# Nanobody mutations at the surface of RaiA

The nanobody covers a stretch of helix, the loop that follows it and a strand near the N-terminus of RaiA, a ribosome-associated translation inhibitor from an Alphaproteobacteria bacterium. This surface mixes hydrophobic side chains with polar groups and accessible backbone. All structures and binding effects here are computed, and none has been tested experimentally.

Target sequence: MKDYFNIKATGKNIELGSFFQKYNLKKLSSVFLKYSANPISANTVLEKRNVFFKVKLDILIDNNIKFETLGRSKIATLALDEAVENISKRLRRHYRKIKNHRLLNNRIDNVKKDLVRFHLNS

Starting nanobody: EVQLVESGGGQVETGGSLRLSCQASGSDFSTLMMAWFRQRPGKEREFVATIQPNNGRTTYGSSVKGRFTISRDNAKSTVYLQMNSLKPEDTAVYYCYALTEEEQSWGQGTQVTVSS

Computed backbone of the complex, before any changes:
């Protein structure tokens, strides 16, 4: 069954409780709202290894942009927190790149506009 | 719990326009990230547009950019999708989506059919 908007968590050889599912939604939605990110899907995989938990996050935004992060801790929610913080850093860097590209294009357009105005006013 | 009700779907000829509406209830609308998705015949559900609650920033799928416009009216707790220059490939069930820190919710969908 296809997940709606795909903010979901699954267990690798472990059953997830409702608390972790709610915690996952809260942590990811908060990040997407904070950074105004458009998440197409957000898949969290929780795996229990011997004495620690491993979290893998696979995030798809803007249709074609993928991020994958990891977190590890003796506590499942803290493993998720680490993975989510790494997503936050990647999102900040990504949107900074987009902002810089727009500013350069606006400069080019403004120069062209000023040249037209100069010619018409002469 | 957020509830979403879509309206405005129907049939229209190629090149025509439609405006979809989605009214939300059960939460403070001003805090909701609102989006539109669609499912074309035989295809997976795909992203169409989103609008952020805080700064109104919008994002569009590449196939609709320049033709579709998402907007919101917080006083009416409503998000809109203005669809212009419609093409037969825009035929789909369009779904409203809302995201909060507590839940994600979908509307039941509204059918848009674009004839040749």

Numbering is sequential along each chain and follows no antibody scheme. All mutations are in the binder. Each variant is built on and compared with the reference, the leading design at that point.

## 1. L99->Y and T100->F

In the binder's CDR3, L99 lies against target I7 and S29, while the backbone of T100 hydrogen-bonds to S29. The modelled interface deteriorates sharply. No reliable binding arrangement emerges, possibly because adjacent aromatic rings crowd the space between strand and helix.

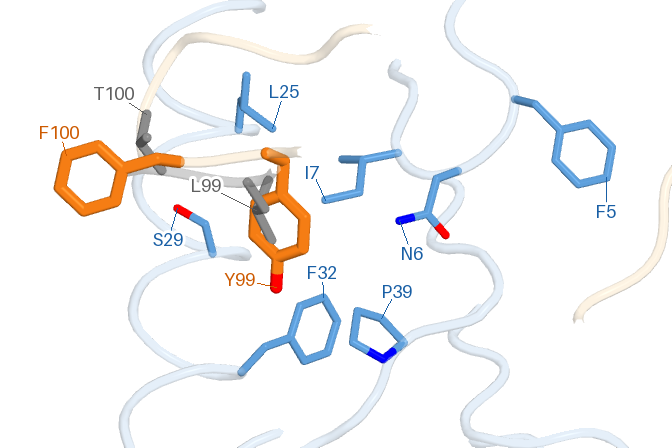
L99->Y and T100->F near target I7, L25 and S29, with old side chains gray, new ones orange and target residues blue. Throughout, dashed lines are the polar contacts of just the one model drawn; some don't hold up in repeat predictions, and the text doesn't count them.

## 2. M33->F and T100->N

Binder M33, in CDR1, touches target L33 and P39, and T100 bonds to target S29 through its backbone. The variant is a better predicted binder and becomes the reference. The new ring adds target F32 to those contacts, N100 keeps the backbone bond, and binder E101 reaches target K26. Fuller hydrophobic coverage may help, although neither mutation is tested alone.

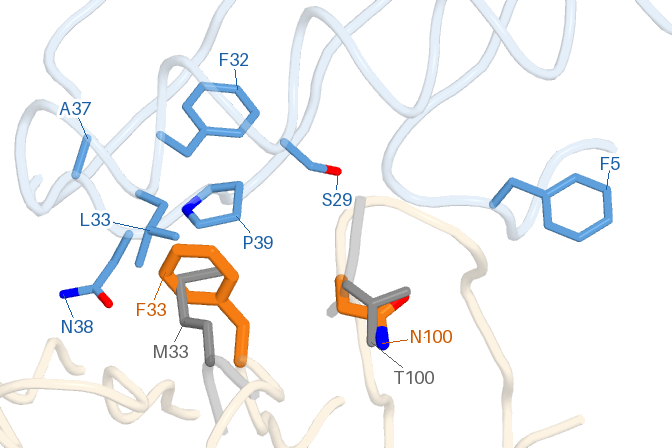
M33->F and T100->N near target S29, F32, L33 and P39.

## 3. T59->A and L99->I

In CDR2, T59 hydrogen-bonds to target N38 and touches D62, while binder L99 rests on target I7. The modelled interaction gets weaker. Isoleucine adds target L25, but alanine keeps only a contact with N38. Losing the hydroxyl at this polar patch may outweigh the added packing.

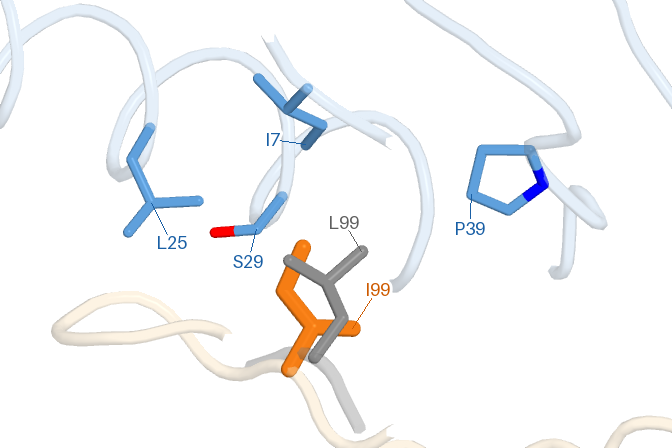
L99->I near target I7 and L25.

## 4. F33->L and T59->S

Binder F33 covers target F32, L33 and P39, and binder T59 engages target N38 and D62. Predicted binding is essentially unchanged, so the reference stays. Leucine touches only target L33, while serine still contacts N38 and hydrogen-bonds to D62. The effects may cancel, or both may be small.

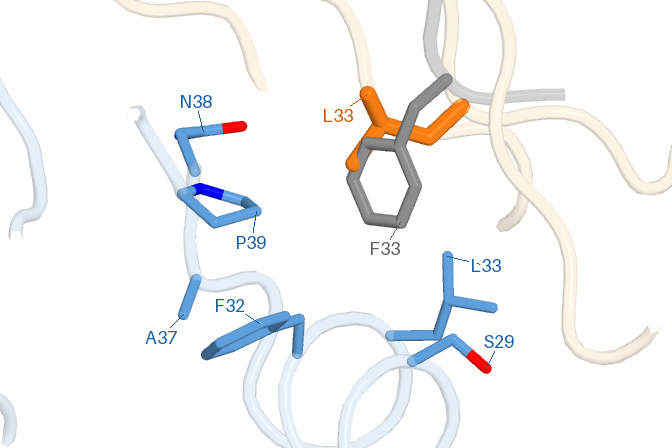
F33->L near target F32, L33 and P39.

## 5. L32->F and E101->I

L32, in CDR1, has no persistent target contact. E101, in CDR3, touches target K26 and hydrogen-bonds to S30. The calculation favors this variant, which becomes the reference. Isoleucine lies against S30, and the new phenylalanine also stays clear of the target. Binder Q104 gains target L25, while binder F33 trades target L33 for N38. A nonpolar residue may be easier to bury against the helix than glutamate, but the contacts offer no clear explanation.

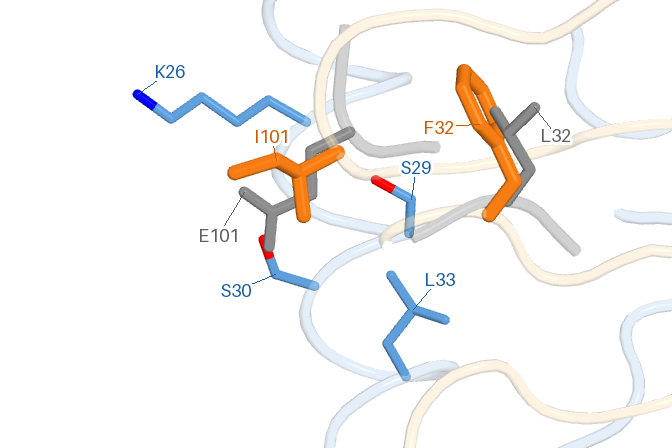
E101->I and L32->F, shown with target K26, S29, S30 and L33.

## 6. Y97->R and N100->D

Y97, at the base of CDR3, touches target N6, and binder N100 makes the backbone bond to target S29. A large predicted loss follows. The model cannot place this variant reliably, perhaps because the new charges are costly to bury.

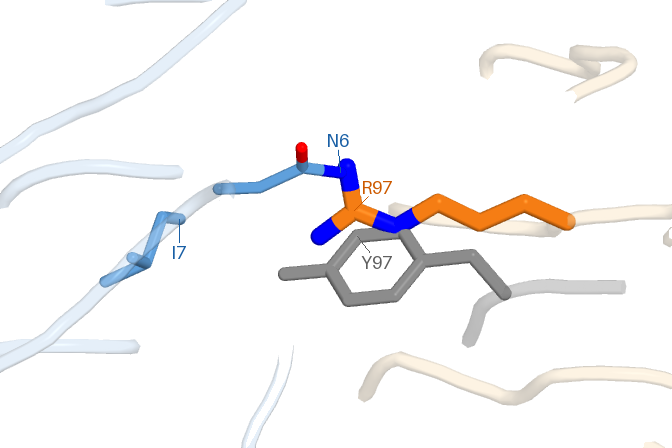
Y97->R near target N6 and I7.

## 7. L99->M and Q104->R

Binder L99 contacts target I7 and S29. Q104, also in CDR3, touches target F5, I7 and L25 and hydrogen-bonds to the backbone of N6 and I7. The variant is strongly disfavored by the calculation, with no dependable bound structure. Glutamine's amide both donates and accepts hydrogen bonds, a pairing with the strand that arginine probably cannot reproduce.

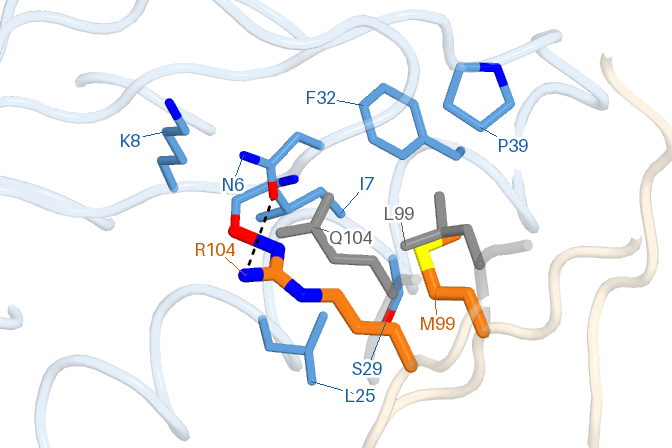
Q104->R and L99->M near target N6, I7, L25 and S29.

## 8. N100->V and Q104->W

Binder N100 bonds through its backbone to target S29, and Q104 bonds to the target strand at N6 and I7. The result is a much poorer predicted binder whose placement is uncertain. Valine retains the backbone groups, so losing the glutamine amide is a plausible cause.

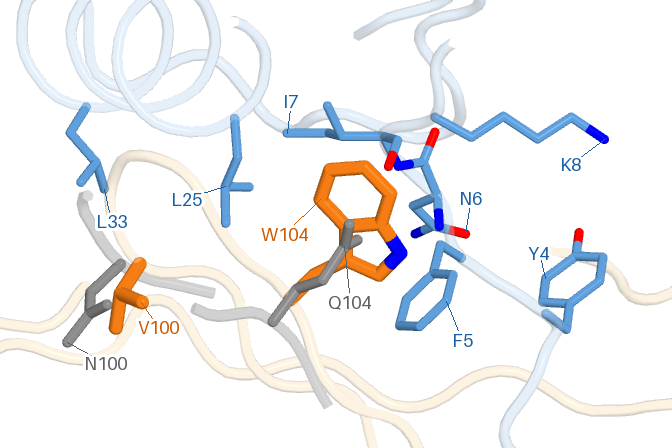
Q104->W and N100->V, overlaid on the reference pose near target F5, N6, I7 and L25.

## 9. Q52->Y and Q104->L

Q52, in CDR2, hydrogen-bonds to target N38 and the backbone of S36 and A37, while binder Q104 holds the target strand. The predicted loss is again large, and no credible complex forms. Leucine has no polar side-chain group, and tyrosine may be too rigid to follow the loop.

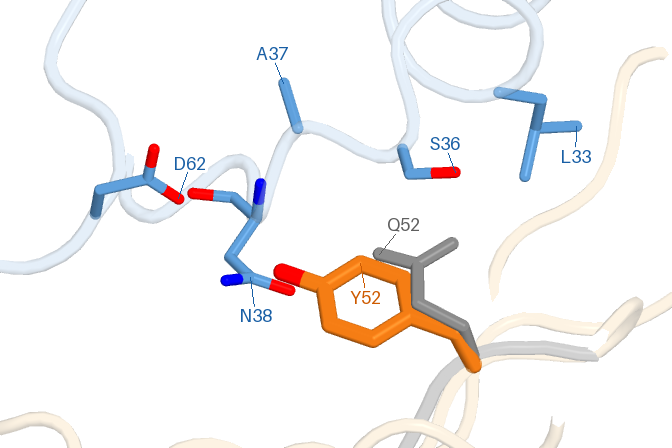
Q52->Y, overlaid on the reference pose near target S36, A37 and N38.

## 10. Q52->R and Y97->W

Binder Q52 engages target S36, A37 and N38, and binder Y97 touches target N6. The modelled interface improves, and both mutations enter the reference. Arginine hydrogen-bonds to N38 and the backbone of target F32, L33 and A37, plausibly capping exposed carbonyls at the helix end. Tryptophan spans target N6 and I7. Binder F33 also regains target F32 and L33, though a few contacts elsewhere lapse. Either mutation may contribute.

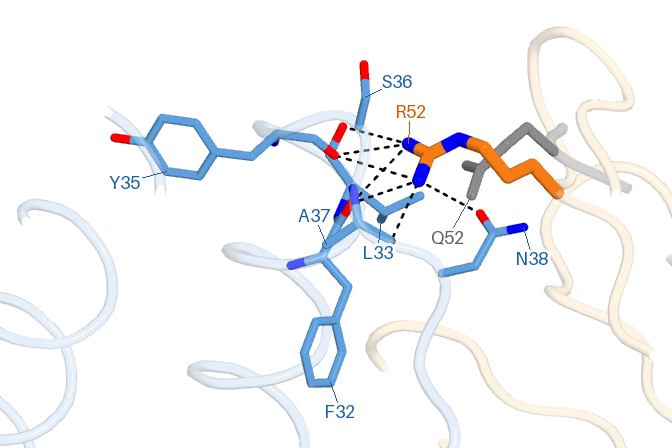
Q52->R near target F32, L33, A37 and N38.

## 11. T50->L and R52->Y

T50, in CDR2, only grazes target N38 and P39, whereas binder R52 bonds to the helix end and loop. The calculation strongly disfavors the pair and finds no reliable placement. Tyrosine probably cannot replace arginine's spread of hydrogen-bond donors, and leucine may add crowding.

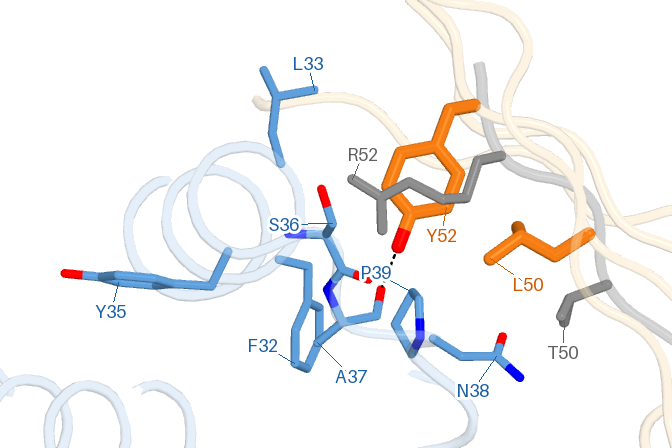
R52->Y and T50->L near target F32, L33, A37, N38 and P39.

## 12. R57->N and Q104->W

R57, in CDR2, hydrogen-bonds to target S36 and N38 and forms a salt bridge with D62. Binder Q104 bonds to the backbone of target N6 and I7. The modelled interaction gets much weaker. Asparagine merely brushes N38, and tryptophan touches target F5 and L25 without bonding to the strand. Losing polar anchors at both sites likely explains the decline.

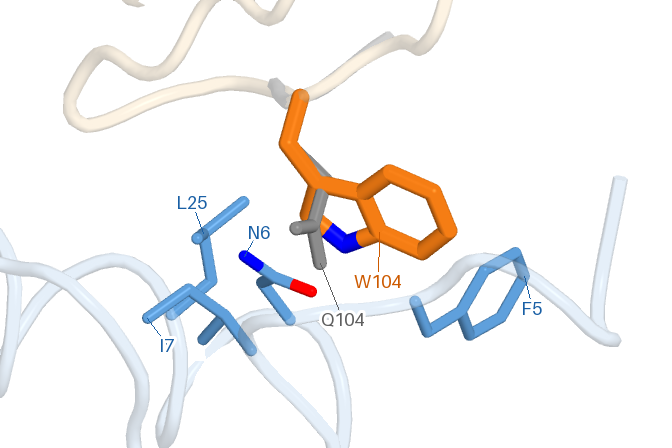
Q104->W near target F5, N6, I7 and L25.

## 13. T50->Y and L99->I

Binder T50 sits at the margin of target N38 and P39, and binder L99 contacts target I7, L25 and P39. The modelled interface deteriorates markedly. Tyrosine settles against N38 while binder R52 loses its hold on that residue, suggesting competition for space. Isoleucine exchanges P39 for target S29.

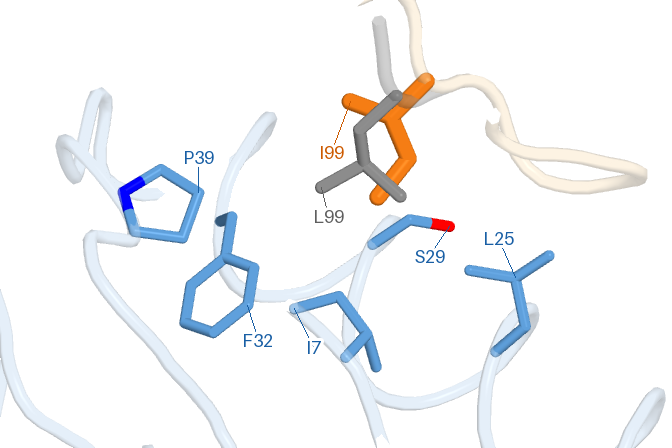
L99->I near target I7, L25, S29 and P39.

## 14. L99->I and N100->D

Binder L99 bridges target I7, L25 and P39, beside the backbone bond from N100 to target S29. This is a far poorer predicted binder. Aspartate keeps the bond, but isoleucine misses P39, and binder Q104 loses target F5 and its bond to N6. Altered branching or the new charge may unsettle CDR3.

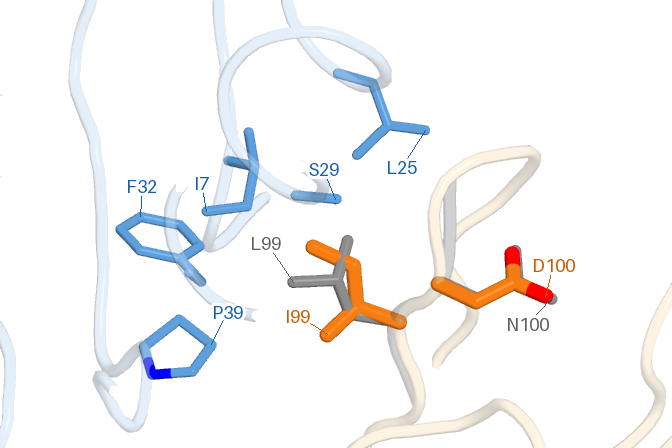
L99->I and N100->D near target I7, L25, S29 and P39.

## 15. W97->F and I101->M

Binder W97 covers target N6 and I7, and I101 lies against target K26 and S29. The outcome is a large predicted loss. Phenylalanine no longer reaches I7, and methionine exchanges S29 for target S30. Binder R57 also loses its salt bridge and some hydrogen bonds, an indirect effect that the local contacts do not explain.

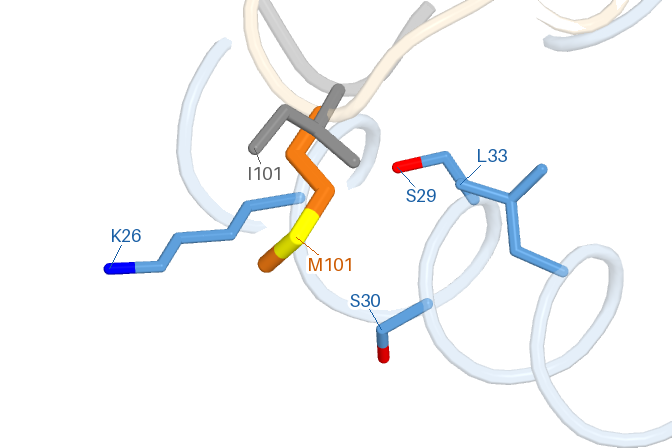
I101->M near target K26, S29 and S30.

## 16. F33->L and I101->L

Binder F33 contacts target F32, L33 and P39, and binder I101 touches target K26 and S29. The modelled interaction weakens. The nanobody shifts, with the leucine at 33 touching only target L33 and the one at 101 meeting target S29, S30 and L33. Binder R52 loses its bonds to target A37 and N38, which may outweigh new packing elsewhere.

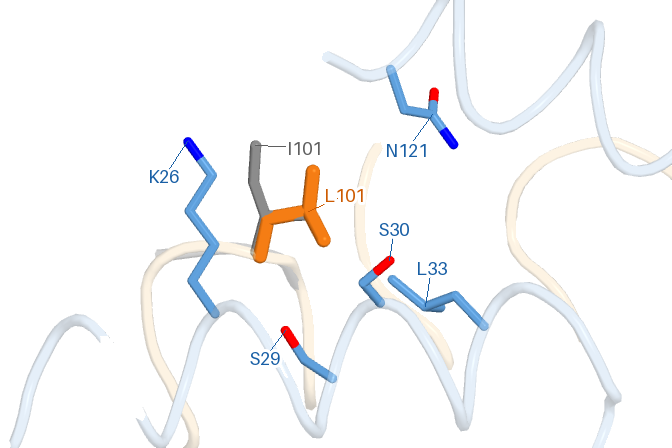
I101->L near target K26, S29, S30 and L33, with the reference overlaid on the variant's pose.

## 17. R57->Y and E103->D

Binder R57 links target S36, N38 and D62, while E103, in CDR3, has only a glancing contact with target L25. The variant is disfavored by the calculation. Aspartate remains marginal, and tyrosine keeps only the backbone bond to N38. The missing salt bridge and hydrogen bonds are the likelier cause.

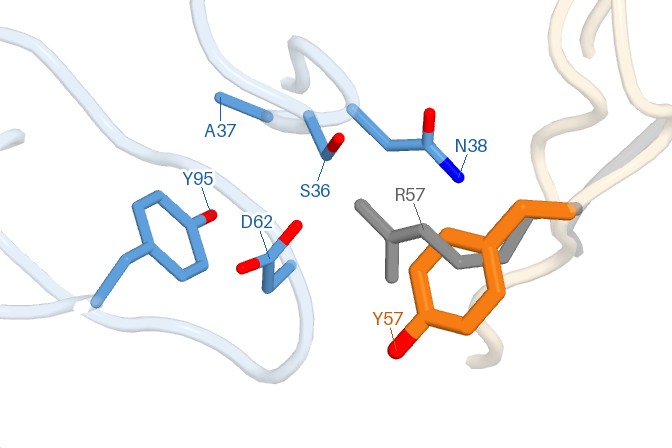
R57->Y near target S36, N38 and D62.

## 18. T50->Q and Q104->W

Binder T50 skims target N38 and P39, and Q104 bonds to the target strand. The modelled interface deteriorates substantially. The new glutamine touches N38 and hydrogen-bonds to the P39 backbone, but this apparently cannot offset tryptophan's loss of the strand bonds. Binder L99 also loses target L25 and P39.

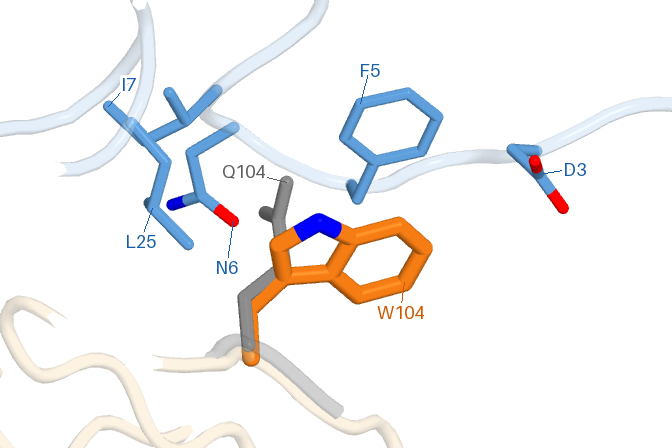
Q104->W near target F5, N6, I7 and L25.

## The final design

Variant 10 is the best overall, a far better predicted binder than the start, with a confidently modelled interface. It carries L32->F, M33->F, Q52->R, Y97->W, T100->N and E101->I.

Final sequence: EVQLVESGGGQVETGGSLRLSCQASGSDFSTFFMAWFRQRPGKEREFVATIRPNNGRTTYGSSVKGRFTISRDNAKSTVYLQMNSLKPEDTAVYYCWALNIEEQSWGQGTQVTVSS

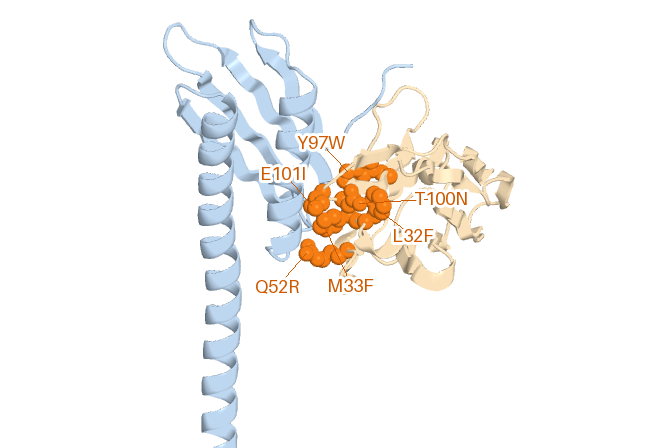
The final complex, with the target pale blue, the binder pale orange and side chains that differ from the start as orange spheres.

## What the target asks of a binder

The predictions favor polar anchors around a hydrophobic core, although paired mutations leave individual contributions uncertain. Binder Q104 supplies an amide for the backbone of target N6 and I7. Long, positively charged donors suit the loop side, with R52 at the helix end and R57 reaching target D62. A small hydroxyl-bearing residue fits at binder position 59.

Between these anchors, the calculation favors binder F33 against target F32, L33 and P39, tryptophan at 97 over the strand, leucine at 99 between strand and helix, and isoleucine at 101 along the helix. Binder position 100 bonds through its backbone, and framework residues F37, R45, F47 and W106 extend the interface.

Every variant that replaces Q104, L99 or R57, enlarges T50, or puts tyrosine at 52 or aspartate at 100 is a predicted loss. Above all, the predictions argue against trading hydrogen bonds to the target backbone for extra bulk.